Interviewer: A lone phenylalanine sits among the lysines and valines of this site, on the large ribosomal subunit protein uL14 from Bacteria candidate phyla. We start with a 75-residue minibinder.

The target sequence is MVQPQSIVQIADNSGAKIGRVFKVLGSSKKRYASIGELVVFSVQKAEPRKAVKKKDVLYGLVVRQRAPFRRKDGTYIRFDENAVVVLDDAKKEPLAGRIFGPVPREIGEKGYQKIISLAPEVV

The starting binder is GEDEPPSEREKELLYWLDRGEPKEASKRIKKLIGEDDEESDRLFNRIMDKVMEIYIDIEREILREIREYMRRRRQ

The predicted pose of the binder on its target:
């Protein structure tokens, strides 16, 4: 689960490397975001010479979390990091063309099939 | 603590904080501070954590923190 002040890794080639979450989207009382849910974050570290800059504010979709995530079949998955994929503001589609690392199938079930197609591995 | 009225750049920041617009607030913070050292990063993060709170005292606190940072940087 990801919450405000969480540090997240960026799982795409957008140019953002590390983000810091300051808002969880959904409802005004939502305190946590899990896999397939949206956050707003600021870029804490960025690659040089790319369009994304430090302190930029971006939308992110949670694609990995350290805390266990319960699947519909009752099994759990977990990852060794909290990671997001950067989305554009308007259409909530991936901003970058390449996704790094595994992405859980639930991302596609929530309507993010393009992220699934760009991922190197779907778990 | 300074009682001087806000500058034009400070007014712009306050305007966007009041509207809860984090992208515009971030741009104005960058204009006011200008530097990317560790202290300015911590200040930026504190301000962004408060950007969705709509209290008049918070806006005054943000300006006070920015002004203190700029004053210390000049010395």
């Amino acid at each position: 689960m990801v919450q405000p002040q969480s540090i997240v890794q960026i799982a795409d080639n957008s140019g953002a490397k590390i983000g810091r979450v300051f808002k969880v989207l959904g409802s005004s009382k939502k305190r946590y975001a899990s896999i397939g849910e949206l956050v707003v974050f600021s870029v804490q570290k960025a690659e040089p010479r790319k369009a994304v800059k430090k302190k930029d504010v971006l939308y992110g979709l949670v694609v990995r979390q350290r805390a266990p995530f319960r699947r519909k079949d009752g099994t759990y998955i977990r990852f060794d990091e909290n990671a997001v994929v950067v989305l554009d503001d308007a259409k909530k589609e991936p901003l970058a063309g390449r996704i790094f690392g595994p992405v859980p199938r639930e991302i596609g079930e929530k309507g993010y099939q393009k992220i699934i197609s760009l991922a190197p591995e779907v778990v | 603590g300074e009682d001087e009225p806000p500058s034009e750049r400070e007014k712009e920041l306050l305007y966007w904080l009041d509207r809860g617009e984090p992208k515009e607030a971030s741009k104005r913070i960058k204009k006011l501070i200008g530097e990317d050292d560790e202290e300015s990063d911590r200040l930026f993060n504190r301000i962004m954590d408060k950007v969705m709170e709509i209290y008049i005292d918070i806006e005054r606190e943000i300006l006070r923190e920015i002004r203190e940072y700029m004053r210390r940087r000049r010395q």

Designer: That phenylalanine is the target's F22, on a strand. Every structure and outcome here is a computed prediction, with no assay behind it. Each mutant is compared with the baseline, the best design so far.

Interviewer: The starting binder has no reliable placement, so its I54, in helix 3, has no known partner. Does I54→N weaken predicted binding?

Designer: No, it strengthens it, and this becomes the baseline. N54 makes no lasting contact with the target, so the contacts don't explain the gain.

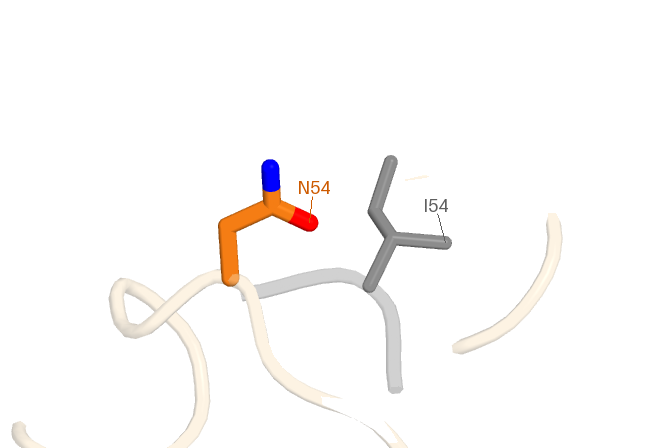
I54→N, with the old binder laid onto the new pose, has the old side chain in gray and the new in orange, while target residues, blue in close-ups, are too distant to appear. Only one of the repeated predictions is pictured each time, with dashes for its possible hydrogen bonds; the description keeps to bonds found in a majority of the models.

Interviewer: D49, in helix 3, forms a salt bridge with target R20. True or false: the D49→M mutant is predicted to bind less tightly.

Designer: False; it is predicted to bind far more tightly, and we keep it. M49 lies against target P4, Q5 and F22, a patch that probably suits a flexible nonpolar chain better than a charge. The pose also shifts. Binder L32, I33 and E35 reach target K55, while binder P22 leaves target F22, and binder K23 leaves target V57 and D89.

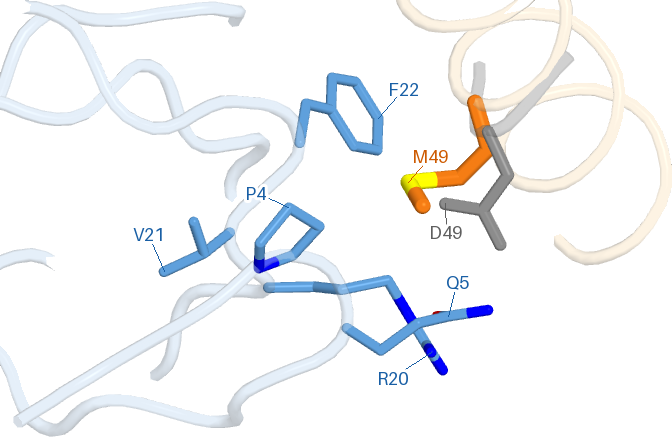
D49→M is shown with target P4, Q5, R20, V21 and F22.

Interviewer: L13, in helix 1, has no steady partner, while M52, in helix 3, rests on target F22 and K23. Does L13→I/M52→F make the binder less effective?

Designer: No; it looks about equally effective in the model, so the baseline stays. I13 remains uninvolved and F52 touches the same residues, suggesting that either bulky nonpolar side chain fits.

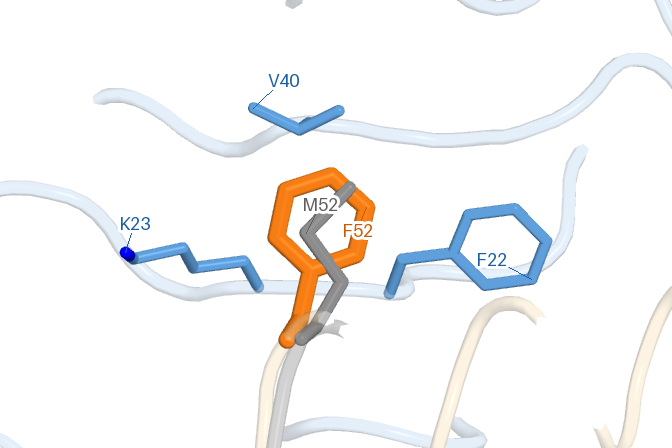
M52→F is shown with target F22, K23 and V40.

Interviewer: F44, in helix 3, leans on target K55. Assume F44→H is introduced. Is binding predicted to drop?

Designer: Yes, sharply, and we discard it. The binder no longer has a dependable pose. In this baseline, the more polar histidine may be a poor substitute for phenylalanine against the lysine's hydrocarbon stem.

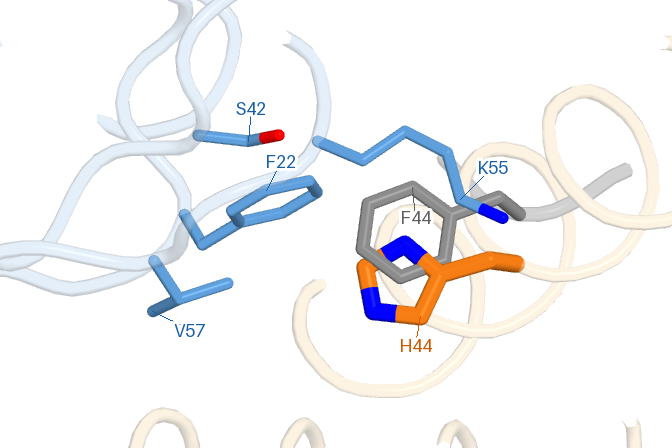
F44→H is shown with target F22, S42, K55 and V57.

Interviewer: L32, in helix 2, makes a backbone hydrogen bond to target K55. Does L32→A weaken modelled binding?

Designer: No, it looks essentially unaffected, and the baseline stands. A32 keeps the bond, which needs no leucine side chain. Elsewhere, binder F44 gains contact with target F22, and binder R67 stops packing against target V57.

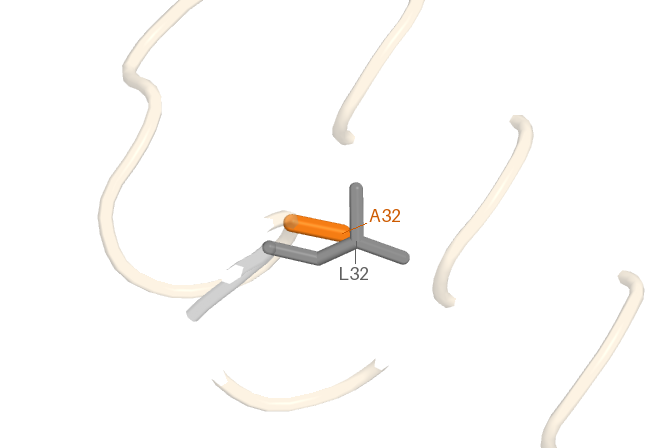
L32→A is shown, with no target residue near enough to draw.

Interviewer: Loop residue E35 hydrogen-bonds through its backbone to target K55. In helix 4, E59 pairs with target K23, and L63 touches target V57. R67 bonds to that valine's backbone, lies against target V57 and Y59, and pairs with target D89. True or false: E35→L/E59→T/L63→E/R67→A is predicted to bind less tightly.

Designer: True, far less tightly, so it is dropped. No reliable pose remains. Removing salt bridges while putting a charge beside a valine could plausibly undo the interface, but no single edit can be blamed.

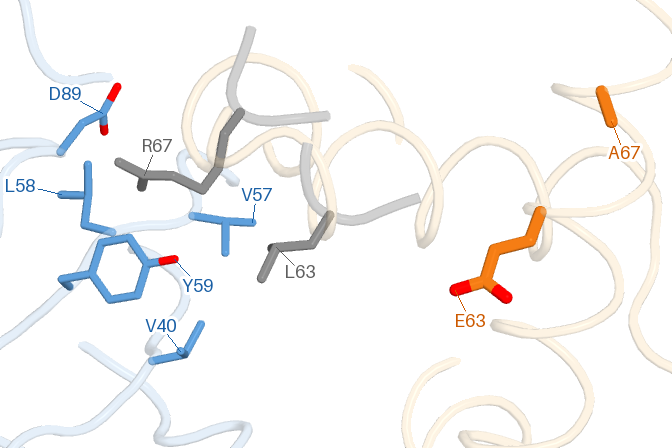
R67→A and L63→E, laid onto the earlier pose, are shown with target V40, V57, L58, Y59 and D89.

Interviewer: F44 still leans on target K55, and the binder's loop residue I56 has no steady partner. Does F44→H/I56→P make the binder less effective?

Designer: Yes, it is predicted to be less effective, and the baseline holds. H44 does touch target K55, and P56 makes no stable contact. The loss is milder than with F44→H alone, for reasons the contacts leave unclear.

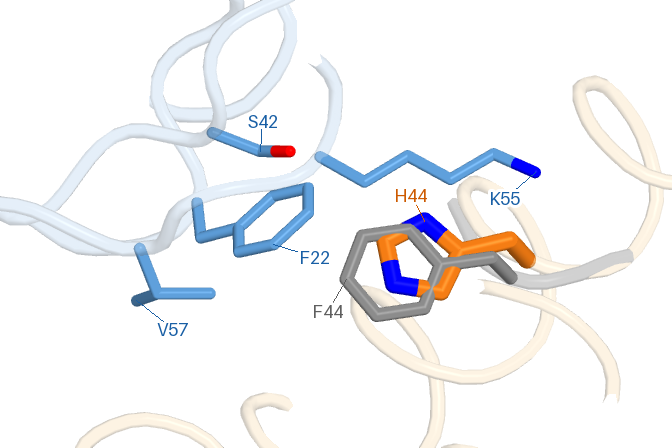
F44→H is shown with target F22, S42, K55 and V57.

Interviewer: Back to R67, with its bond to the target V57 backbone, its packing on V57 and Y59, and its salt bridge to D89. Assume R67→K. Is binding predicted to drop?

Designer: Yes, it is, so arginine stays. K67 preserves the hydrogen bond and salt bridge but loses the packing, although binder F44 gains target F22. I infer that covering this surface matters, and that charge alone is not enough.

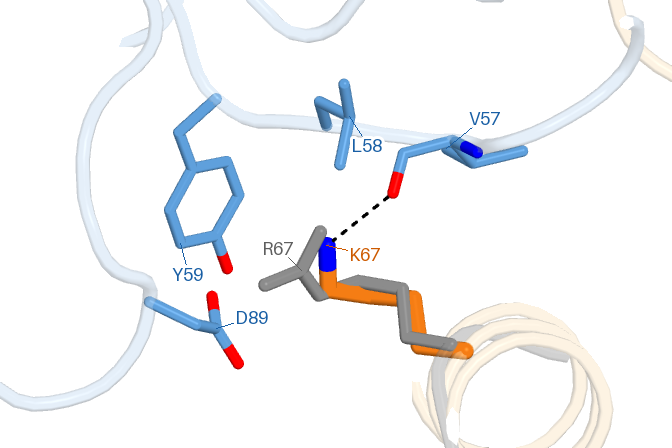
R67→K is shown with target V57, L58, Y59 and D89.

Interviewer: G34, in helix 2, has no lasting target contact, and M52 rests on target F22 and K23. Does G34→D/M52→F weaken predicted binding?

Designer: No, it strengthens it, and both edits enter the baseline. F52 keeps those partners, D34 finds none, and binder N45 gains a hydrogen bond to target S42. M52→F was neutral alongside L13→I, which hints at a role for the aspartate, perhaps through attraction to this lysine-rich site. But G34→D hasn't been isolated.

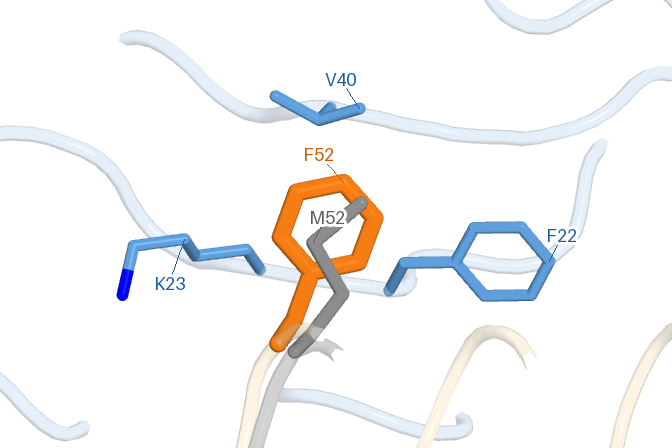
M52→F is shown with target F22, K23 and V40.

Interviewer: F44 now touches target F22 and K55, and M70, in helix 4, lies against target D56. True or false: F44→H/M70→G is predicted to bind less tightly.

Designer: False; the model has it binding more tightly, and we adopt both edits. H44 retains target K55 but not F22, and G70 only grazes target D56. Binder I66 gains target V57, while binder R73 reaches target K53 and the K54 backbone. Binder N45 lets go of target S42, and binder L63 of target V57. Removing methionine's bulk may let helix 4 settle differently. Since histidine was in weaker mutants before, its effect seems to depend on its surroundings.

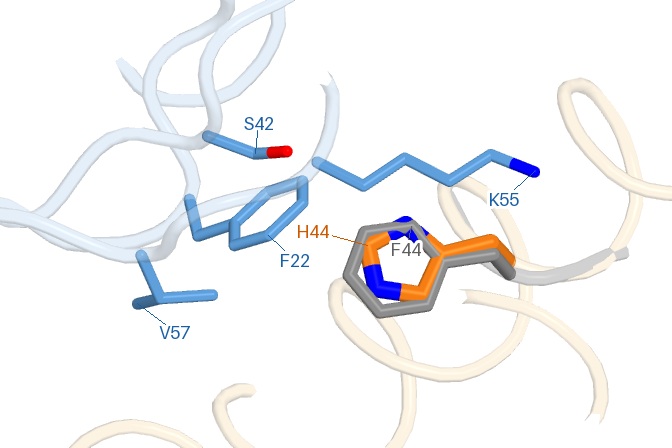
F44→H is shown with target F22, S42, K55 and V57.

Interviewer: Loop residue E2 and helix 4's R64 have no steady partners, and L32 has its backbone bond to target K55. R67 now bonds to the backbones of target V57 and D88, and covers V57 and Y59. Does E2→D/L32→A/R64→A/R67→M make the binder less effective?

Designer: No, more effective by prediction, and this is the new baseline. D2 and A64 stay uninvolved, and A32 keeps its bond. M67 gives up the hydrogen bonds and nestles against target L58, Y59 and D89. That fits the idea that packing counts at this position, though methionine can't take sole credit.

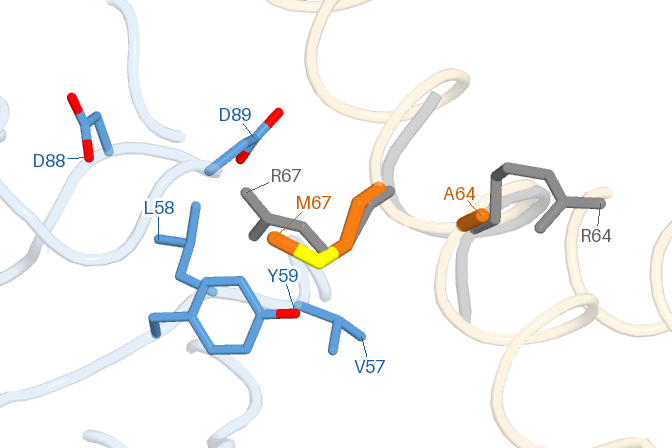
R67→M and R64→A are shown with target V57, L58, Y59, D88 and D89.

Interviewer: The binder's D3 and D37 sit in loops, neither in steady contact with the target. Assume D3→G/D37→T. Is binding predicted to drop?

Designer: Yes, steeply, and we reject it. The pose becomes unreliable, which the direct contacts don't explain. Losing negative charge may matter against so basic a site, or the loops may change shape.

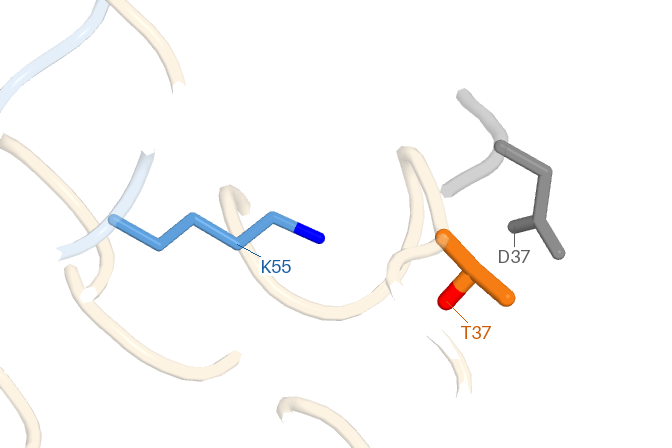
D37→T, laid onto the earlier pose, is shown with target K55.

Interviewer: Neither L13 in helix 1 nor I56 in its loop holds on to the target. Does L13→I/I56→P weaken modelled binding?

Designer: No, it looks about the same, and the baseline is unchanged. Neither replacement finds a partner, and the loop apparently has room for proline.

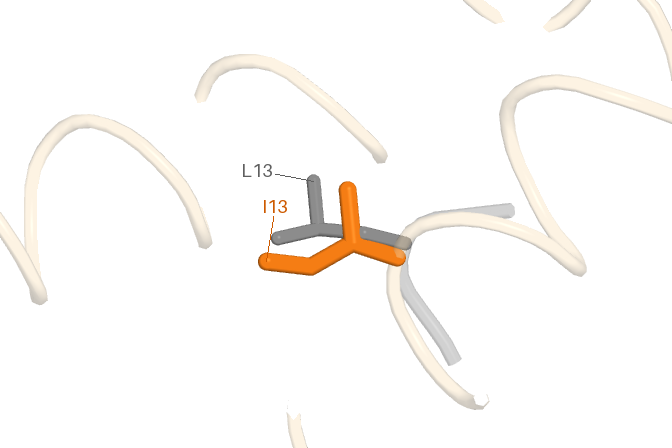
L13→I is shown, with no target residue within drawing range.

Interviewer: M67 sits against target L58, Y59 and D89. True or false: the M67→P mutant is predicted to bind less tightly.

Designer: True, by a wide margin, so methionine stays. The model cannot place this mutant with confidence. Proline lacks both methionine's reach and the backbone NH that a helix uses, so it probably sacrifices packing and distorts helix 4.

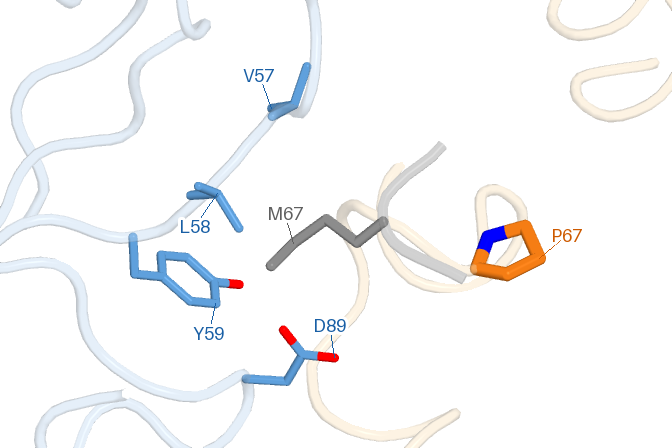
M67→P, laid onto the earlier pose, is shown with target V57, L58, Y59 and D89.

Interviewer: S26, in helix 2, has no regular target contact. Does S26→A make the binder less effective?

Designer: No; it is predicted to be about as effective, and we leave the baseline alone. A26 has no partner either, so the hydroxyl seems dispensable.

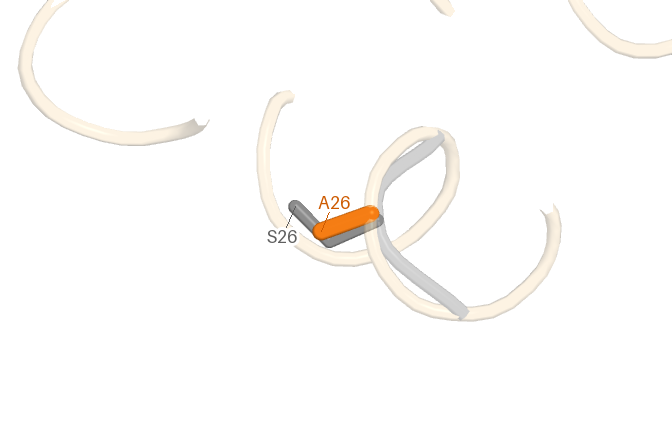
S26→A is shown, with no target residue close by.

Interviewer: In helix 3, N45 now hydrogen-bonds to target Q44, and F52 covers target F22, K23 and V40. In helix 4, R71 rests on and pairs with target D89. R73 touches target K53, bonds to the K54 backbone and pairs with D56. Assume N45→D/F52→Y/R71→K/R73→K. Is binding predicted to drop?

Designer: Yes, greatly, and it is set aside. D45 trades its bond for a salt bridge to target R20, Y52 loses target V40, K71 keeps only the salt bridge, and K73 loses all steady contact. Binder E59 and L63 gain packing on target K23 and F22 respectively, while binder H44 loses the F22 contact it had regained. Lysine probably can't match arginine's broad, multiply bonding tip, but the edits' effects can't be separated.

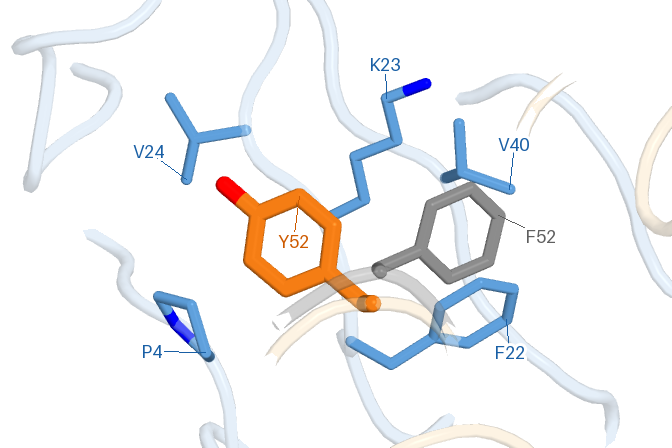
F52→Y is shown with target P4, F22, K23, V24 and V40.

Interviewer: Which design comes out best overall?

Designer: The baseline carrying E2→D/L32→A/G34→D/F44→H/D49→M/M52→F/I54→N/R64→A/R67→M/M70→G. It is predicted to bind far better than the start, with a confidently modelled interface.

Its sequence is GDDEPPSEREKELLYWLDRGEPKEASKRIKKAIDEDDEESDRLHNRIMMKVFENYIDIEREILAEIMEYGRRRRQ

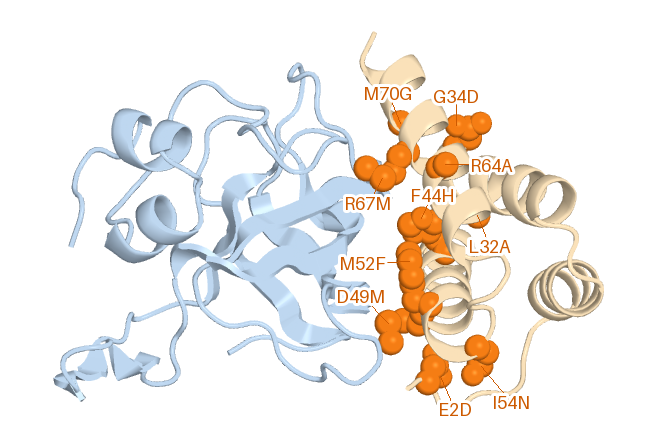
The final complex has the target in pale blue and the binder in pale orange, with side chains that differ from the start as orange spheres.

Interviewer: So what does this target want from a binder?

Designer: The predictions favor nonpolar cover around target F22, supplied by binder M48, M49 and F52 alongside H44. Methionine at 49 has the clearest support from a single edit. They also favor greasy helix 4 side chains, L63, I66 and M67, across target V40, V57, L58 and Y59.

Around that core, they favor complementary charges: binder D41 for target K54 and K55, binder E59 for target K23, binder R71 for target D89, and binder R73 and R74 for target D56. Binder positions 32 and 35 hold target K55 through their backbones, and alanine suffices at 32.

The predictions argue against aspartate at binder position 49, and against lysine or proline at 67. Less certainly, since those edits came in groups, they discourage stripping the binder's acidic loop residues, putting a charge at 63, or swapping the arginines at 71 and 73 for lysine. Histidine at 44 calls for caution, because it appears in an improved design only once the positions around it have changed.